# Design review: a minibinder against bacterial adenylate kinase

Target, bacterial adenylate kinase: MNIVMVGPPGAGKGTQAKMLADRHGYLHLSPGDLLRQAVKDGTALGLEAKDYMDSGRLVPDDLIIELISDRMRKAGAVPGMILDGFPRTLRQAEALDEMLRELGQRLDVVVEVDLPEEEAVLRLTGRRVCRQCGANYHLLFKPPQRPDVCDACGGPLYQRSDDSEETARARLQVYGKETEPLISYYSAKGLTRDLDGRGSVQEVAERLERLLGLR

Starting binder: ETFEEIFLYFKRNFAREYLRDFHYMFDMLDSLAEKGNEELAKEFLEYEEWMEEYMRKAYERIRRELEERERRQ

Backbone model:
């Protein structure tokens, strides 16, 4: 089963994709991780990506598709893949469909994680990170014992620069505008399924498994 | 320039394709943060530094390109 996860920033779609992959043997693929790992490993694709990124140029969709295809060919016997954060545009969705067709495969389902905007903003803006050790906190859901002090190492906490309210809302607006035609494309093919993203990580994971017929 | 200033600059100046690349990286940061163990926390800091450097380079390139286009008009 080949799965695409779509959801607003703060929805936890990466966590859900990872959990599902770990439990059921799916190949979890995200463009950010693919790019980071390819650059780190110094592969031919990684060196090409590094050249684009070092010059501040947009990484081409074809390079992302090649990274995905390469990982799928190397994966061996797996029940399928979970794509997280790709595609994000109609053009990317069409390119993905063509690449899968060339592999003799197809997408089976597109899971849209639903989360109210104000809850997404709350999840993003409340996040804090230790500058020394990288431990993560949330002012409401996982608060530090002392304000602005890491429980693990005593270092200072900071807010990610992309978690300010203004930036968080801008990310949500970009997501909304990009996703509308993408969801319409997949819905016209009968591939879309809605997932309620509210509640605990475990509650959402159980809903996702039921939605996919894995429970 | 802060990451927020860079992000808003791209939004205001019609560089929406670069916002797509940044969203990939935000998703990875979110995933590393949610795992919450000490080793992945260190990886989070390394990835964030790499992402910020890429964004700075992208900002400088887009700013130069927009300034050049204005001079041609």
């Amino acid at each position: 089963m080949n799965i695409v996860m779509v959801g607003p920033p703060g929805a936890g779609k990466g966590t859900q994709a990872k959990m599902l992959a770990d439990r059921h043997g799916y190949l979890h693929l995200s463009p950010g991780d693919l790019l980071r790992q390819a650059v780190k490993d110094g592969t031919a694709l990684g060196l090409e990506a590094k050249d684009y990124m070092d010059s501040g140029r947009l990484v081409p969709d074809d390079l992302i598709i090649e990274l995905i295809s390469d990982r799928m060919r190397k994966a061996g016997a797996v029940p399928g893949m979970i794509l997280d954060g790709f595609p994000r545009t109609l053009r990317q969705a069409e390119a993905l469909d063509e690449m899968l067709r060339e592999l003799g495969q197809r997408l089976d389902v597109v899971v849209e994680v639903d989360l109210p905007e104000e809850e997404a903003v709350l999840r993003l803006t409340g996040r804090r990170v230790c500058r020394q050790c990288g431990a993560n906190y949330h002012l409401l859901f996982k608060p530090p014992q002392r304000p602005d002090v890491c429980d693990a190492c005593g270092g200072p906490l900071y807010q990610r620069s992309d978690d300010s309210e203004e930036t968080a809302r801008a990310r949500l607006q970009v997501y909304g505008k990009e996703t509308e035609p993408l969801i319409s494309y997949y819905s016209a093919k009968g591939l879309t399924r809605d997932l309620d993203g509210r509640g605990s990580v475990q509650e959402v994971a159980e809903r996702l498994e039921r939605l996919l017929g894995l429970r | 320039e802060t990451f927020e200033e860079i992000f808003l600059y791209f939004k205001r100046n019609f560089a929406r394709e670069y916002l797509r690349d940044f969203h990939y990286m935000f998703d990875m940061l979110d995933s590393l943060a949610e795992k919450g163990n000490e080793e992945l926390a260190k990886e989070f800091l390394e990835y964030e530094e790499w992402m910020e450097e890429y964004m700075r380079k992208a900002y400088e390139r887009i700013r130069r390109e927009l300034e050049e286009r204005e001079r041609r008009q």

All structures and binding outcomes here are computational predictions, and none has been measured.

## 1. E34K and E48K

The mutant combining E34K and E48K was predicted to bind far worse than the starting design, which remained the incumbent. Binder E34 had hydrogen-bonded to and rested against target T15, and binder E48 had done the same with target Y158. The mutant could not be placed reliably on the target. Lysine reverses the charge and cannot accept a hydrogen bond, so either substitution could have been responsible.

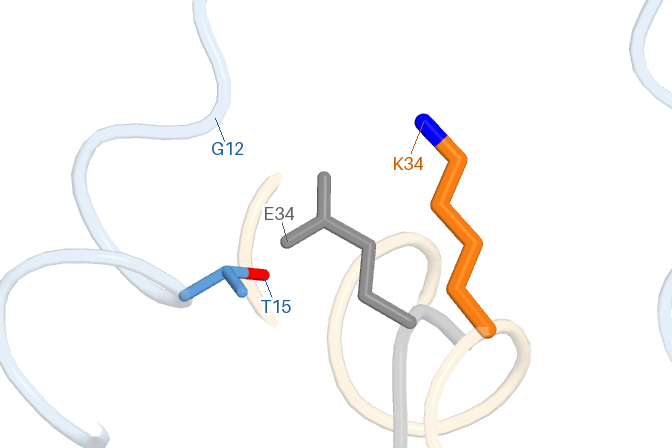
E34K near target G12 and T15, with the mutant laid onto the earlier pose, the old side chain gray, the new one orange and target residues blue. Here and below, any dashes link polar atoms that lie close in one sampled model; the text goes by what most predictions agree on, which may be fewer bonds.

## 2. E48D

Predicted affinity was lower with E48D, and the substitution was dropped. No dependable pose emerged to show the new contacts. Aspartate keeps the charge at this helix 3 position but is a methylene shorter, suggesting that the binder needed glutamate's reach to meet target Y158.

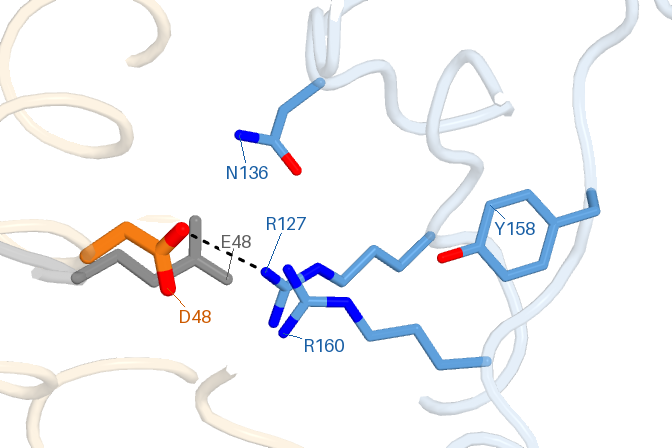
E48D among target R127, N136, Y158 and R160.

## 3. A41S and E43W

Together, A41S and E43W in helix 3 were predicted to bind worse, leaving the starting design in place. Binder A41 had sat against target G134, while binder E43 had formed a salt bridge with target R36. Tryptophan cannot supply that charge pairing, a plausible cost, but the mutant's placement was uncertain and neither substitution was tested alone.

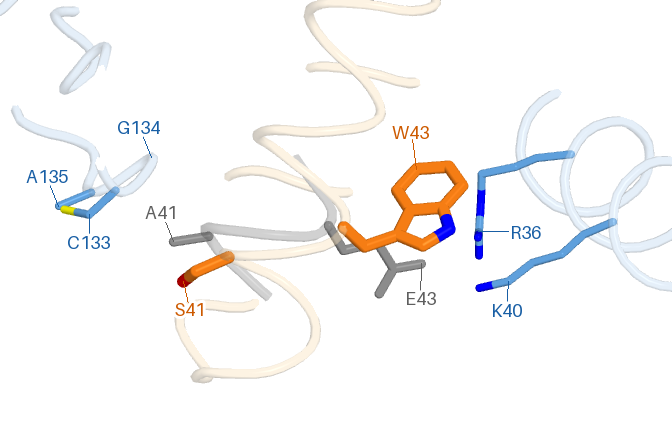
A41S and E43W laid onto the earlier pose, beside target R36, K40, C133, G134 and A135.

## 4. F3I and R16E

The mutant carrying F3I and R16E was predicted to bind better and became the incumbent. In helix 2, binder R16 had held a positive charge near target K177, whereas E16 lay against that lysine and formed a salt bridge. In helix 1, binder F3 had contacted target S161 and D162, while I3 only grazed S161. The salt bridge from binder R20 to target D61 was lost, as was binder E34's packing against target T15. Turning repulsion into attraction is a reasonable explanation for the gain, though the two substitutions were never separated.

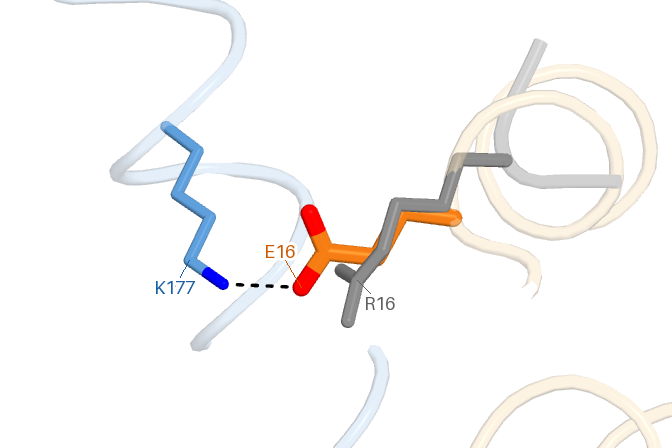
R16E beside target K177, with the old binder laid onto the new pose.

## 5. A41L

A41L lowered predicted affinity relative to the new incumbent and was not kept. Leucine retained alanine's contact with target G134 and also reached C133. The extra contact brought no benefit, and the contacts alone did not explain the decline.

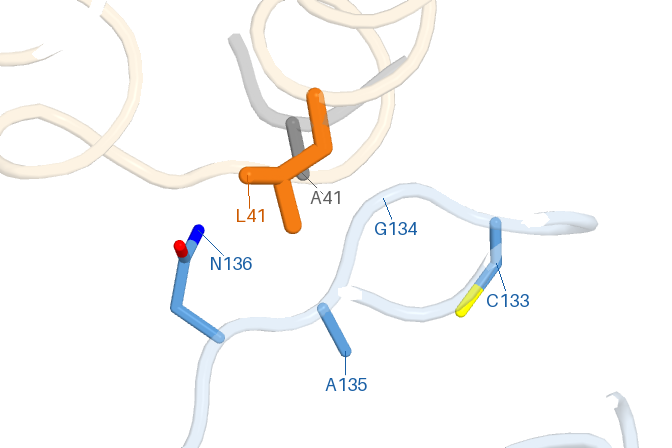
A41L next to target C133, G134, A135 and N136.

## 6. F7Q and D30I

With F7Q and D30I, predicted affinity was far lower, so both were discarded. Binder F7 had lain against target T167, A170 and R171. Binder D30, although near the like charge of target D162, had formed salt bridges with target R127, R160 and R171. Modelling gave no trustworthy arrangement for the mutant. Losing the aromatic ring, the carboxylate facing those arginines, or both could account for the fall.

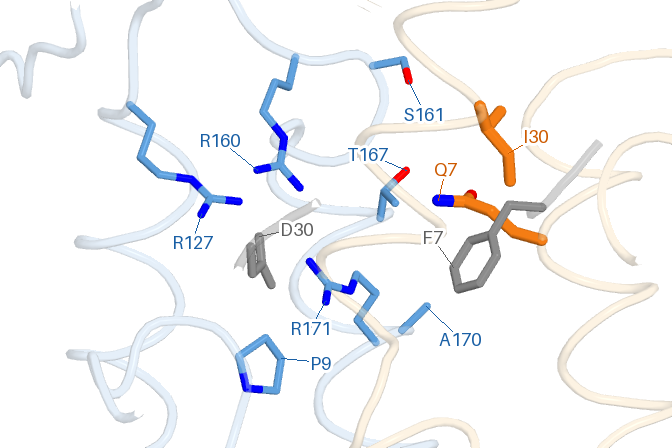
D30I and F7Q laid onto the earlier pose, with target P9, R127, R160, S161, T167, A170 and R171.

## 7. L8V and F44V

The L8V and F44V mutant was predicted to bind much worse, and the incumbent stood. Binder L8 had leaned on target E166, which V8 scarcely reached. Binder F44 had contacted target V129, but V44 found no consistent partner. The hydrogen bond from binder H23 to target R88 also disappeared. Valine is smaller than either original residue and less favorable in helices, so lost packing or less stable helices may have contributed.

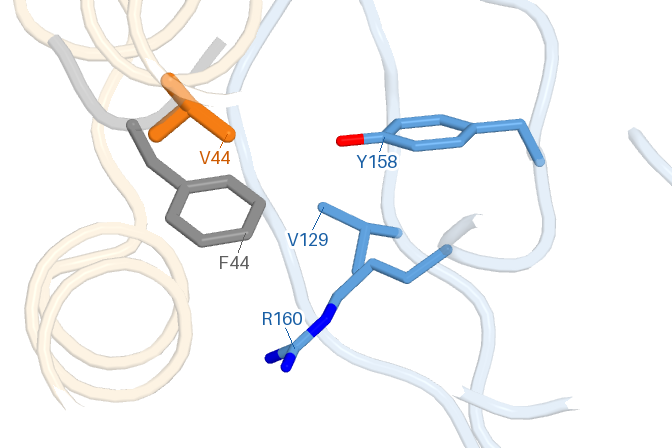
F44V with target V129, Y158 and R160.

## 8. F7L

On its own, F7L gave far lower predicted affinity and was set aside. Phenylalanine had covered target T167, A170 and R171, while the leucine mutant had no well-defined binding position. Since leucine is also hydrophobic, this patch of target helix appeared to need the breadth or flat shape of a ring.

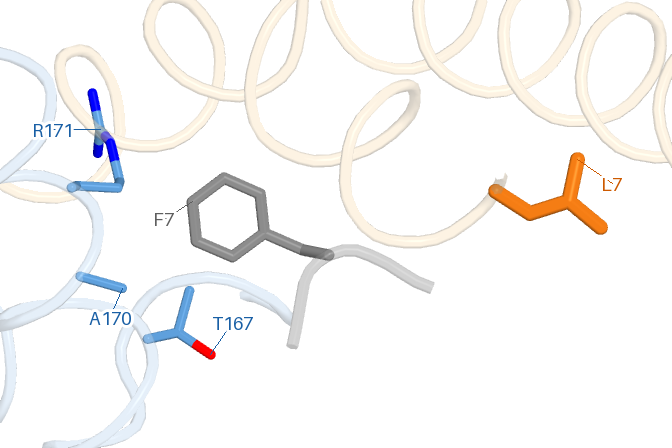
F7L laid onto the earlier pose, facing target T167, A170 and R171.

## 9. F7Y

F7Y raised predicted affinity and joined F3I and R16E in the incumbent. Tyrosine kept the contacts with target T167, A170 and R171, consistent with an aromatic preference at binder position 7. Its hydroxyl showed no hydrogen bond to the target, and a salt bridge between binder E43 and target K40 was lost, so its advantage over phenylalanine remained unexplained.

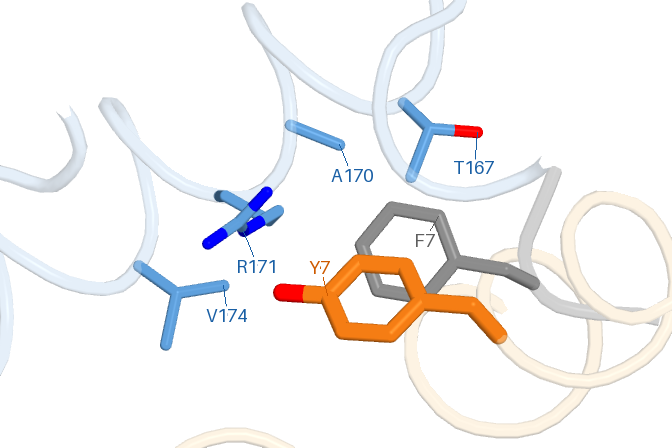
F7Y alongside target T167, A170, R171 and V174.

## 10. E34T

Predicted affinity was essentially unchanged by E34T, and the incumbent kept its glutamate. At this helix 2 position, a hydrogen bond to target T15 gave way to packing against the same residue. Neither that bond nor the negative charge seemed essential when threonine maintained the contact.

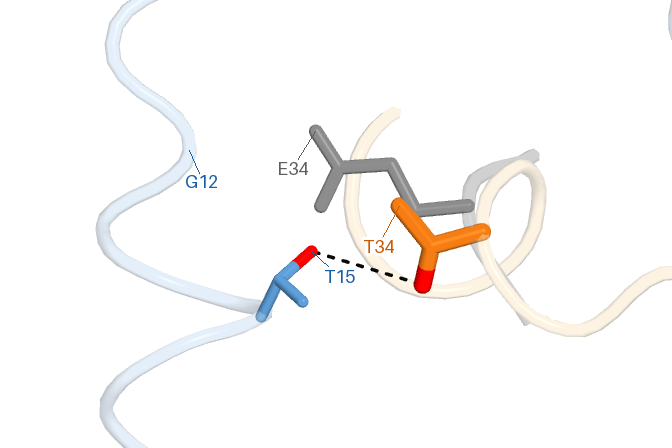
E34T near target G12 and T15.

## 11. A41K

The A41K mutant was predicted to bind about as well as the incumbent and was not adopted. Lysine preserved the contact with target G134 and added A135. Elsewhere, binder R20, E34 and E43 gained packing against target R88, T15 and R36, respectively, to no net advantage. Size alone therefore seemed unlikely to explain the A41L result; a flexible, polar side chain may fit here more easily than a branched hydrophobic one.

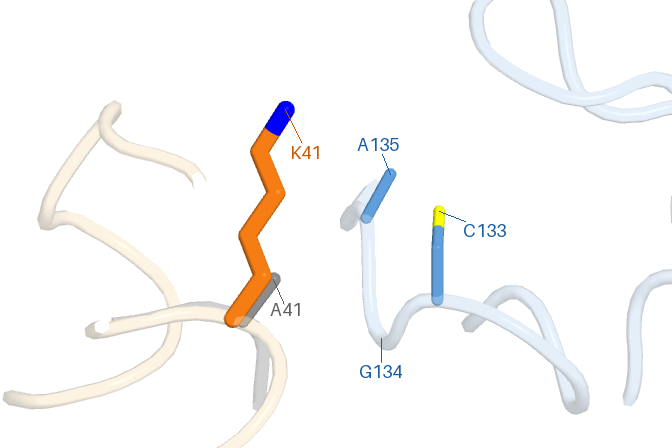
A41K beside target C133, G134 and A135.

## 12. E43Q and K57Y

Pairing E43Q with K57Y made predicted affinity much lower, and neither was retained. These helix 3 residues had formed salt bridges, binder E43 with target R36 and binder K57 with target D54. The mutant's pose was too uncertain to interpret. Both substitutions removed a complementary charge, which probably mattered, but their individual costs were unknown.

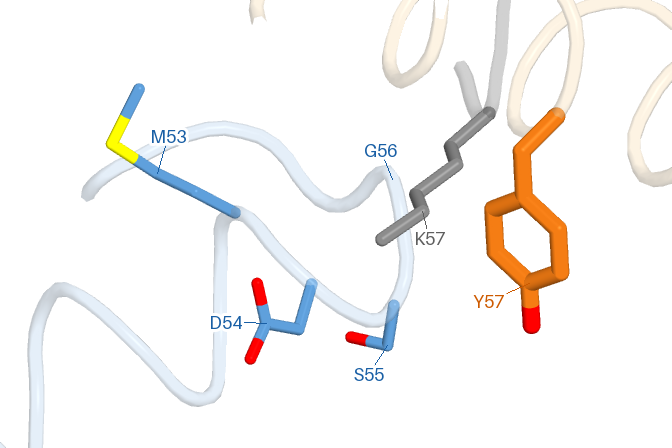
K57Y laid onto the earlier pose, near target M53, D54, S55 and G56.

## 13. E4K

E4K left predicted affinity about level and was not carried forward. In helix 1, binder E4 had hydrogen-bonded to target S164 while sitting near the negative charge of target E166. Lysine instead formed a salt bridge with E166 and touched target S161, while binder Y18 lost contact with target R57. The gains and losses may have cancelled, so relieving a like-charge pairing did not guarantee improvement.

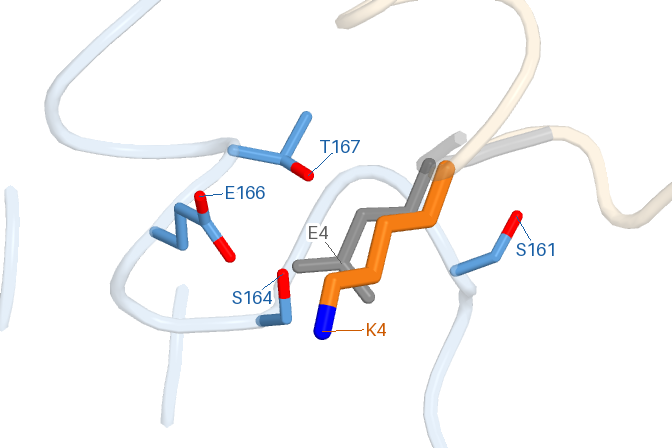
E4K with target S161, S164, E166 and T167.

## 14. H23L and E34S

Carrying H23L and E34S in helix 2, this mutant was predicted to bind far worse, and the incumbent was retained. Binder H23 had hydrogen-bonded to target R88 and contacted both R88 and V174. Leucine kept V174 but exchanged R88 for target R171. Binder S34 touched target G14 in place of the hydrogen bond to T15. Among other shifts, binder Y24 lost contact with target I64, and binder K35 gained a salt bridge with target D33. The tolerance of E34T pointed toward H23L as the costlier substitution, but serine is not threonine, so this remained an inference.

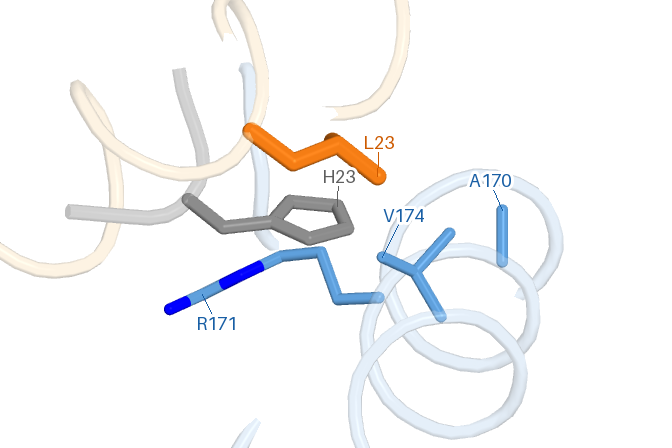
H23L near target A170, R171 and V174, with the old binder laid onto the new pose.

## 15. M28Y

Predicted affinity was higher with M28Y, which entered the incumbent. Like methionine, tyrosine at this helix 2 position lay against target G32 and D33. Binder E16 gained packing against target V174 and K177, and binder S31 against target G14. Meanwhile, binder E17 and Y18 lost contact with target L58, and Y18 also with target R57. A flat ring may suit the exposed backbone around a glycine, although the gain could also have come from these wider adjustments.

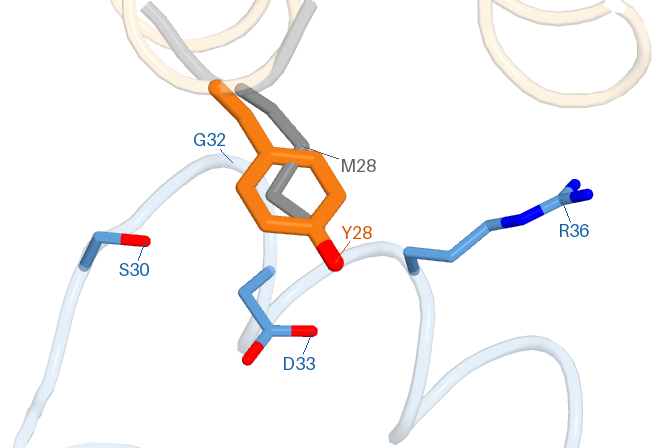
M28Y among target S30, G32, D33 and R36.

## The resulting design

The best design carried F3I, F7Y, R16E and M28Y. It was predicted to bind far better than the start, with a confidently modelled interface.

Final binder: ETIEEIYLYFKRNFAEEYLRDFHYMFDYLDSLAEKGNEELAKEFLEYEEWMEEYMRKAYERIRRELEERERRQ

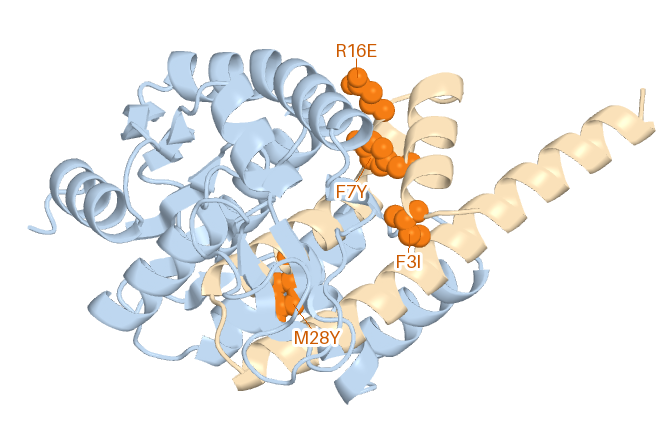
The whole final complex, with the target pale blue, the binder pale orange and side chains that differ from the start as orange spheres.

## What this target wants from a binder

The predictions favored tyrosine at binder position 7, against target T167, A170 and R171, and at position 28, against target G32 and D33. They also preferred glutamate to aspartate at position 48, facing target Y158. Single substitutions supported each of these preferences.

Paired substitutions gave less direct support for complementary charges: binder E16 at target K177, D30 at the target arginines R127, R160 and R171, E43 at target R36, and K57 at target D54. Similar evidence favored keeping binder H23 as a hydrogen-bond partner for target R88, and large hydrophobic side chains at binder positions 8 and 44. Other modelled anchors were never varied, including binder D27 at target K13 and R88, binder Y24 near target P31 and F86, and binder W50 against target L35, V39 and M53.

Binder positions 4, 34 and 41 offered some latitude, accepting lysine, threonine and lysine, respectively, without predicted gain. The predictions argued against leucine at positions 7 and 41, against shortening E48, and against combinations that removed salt bridges or shrank hydrophobic contact residues to valine.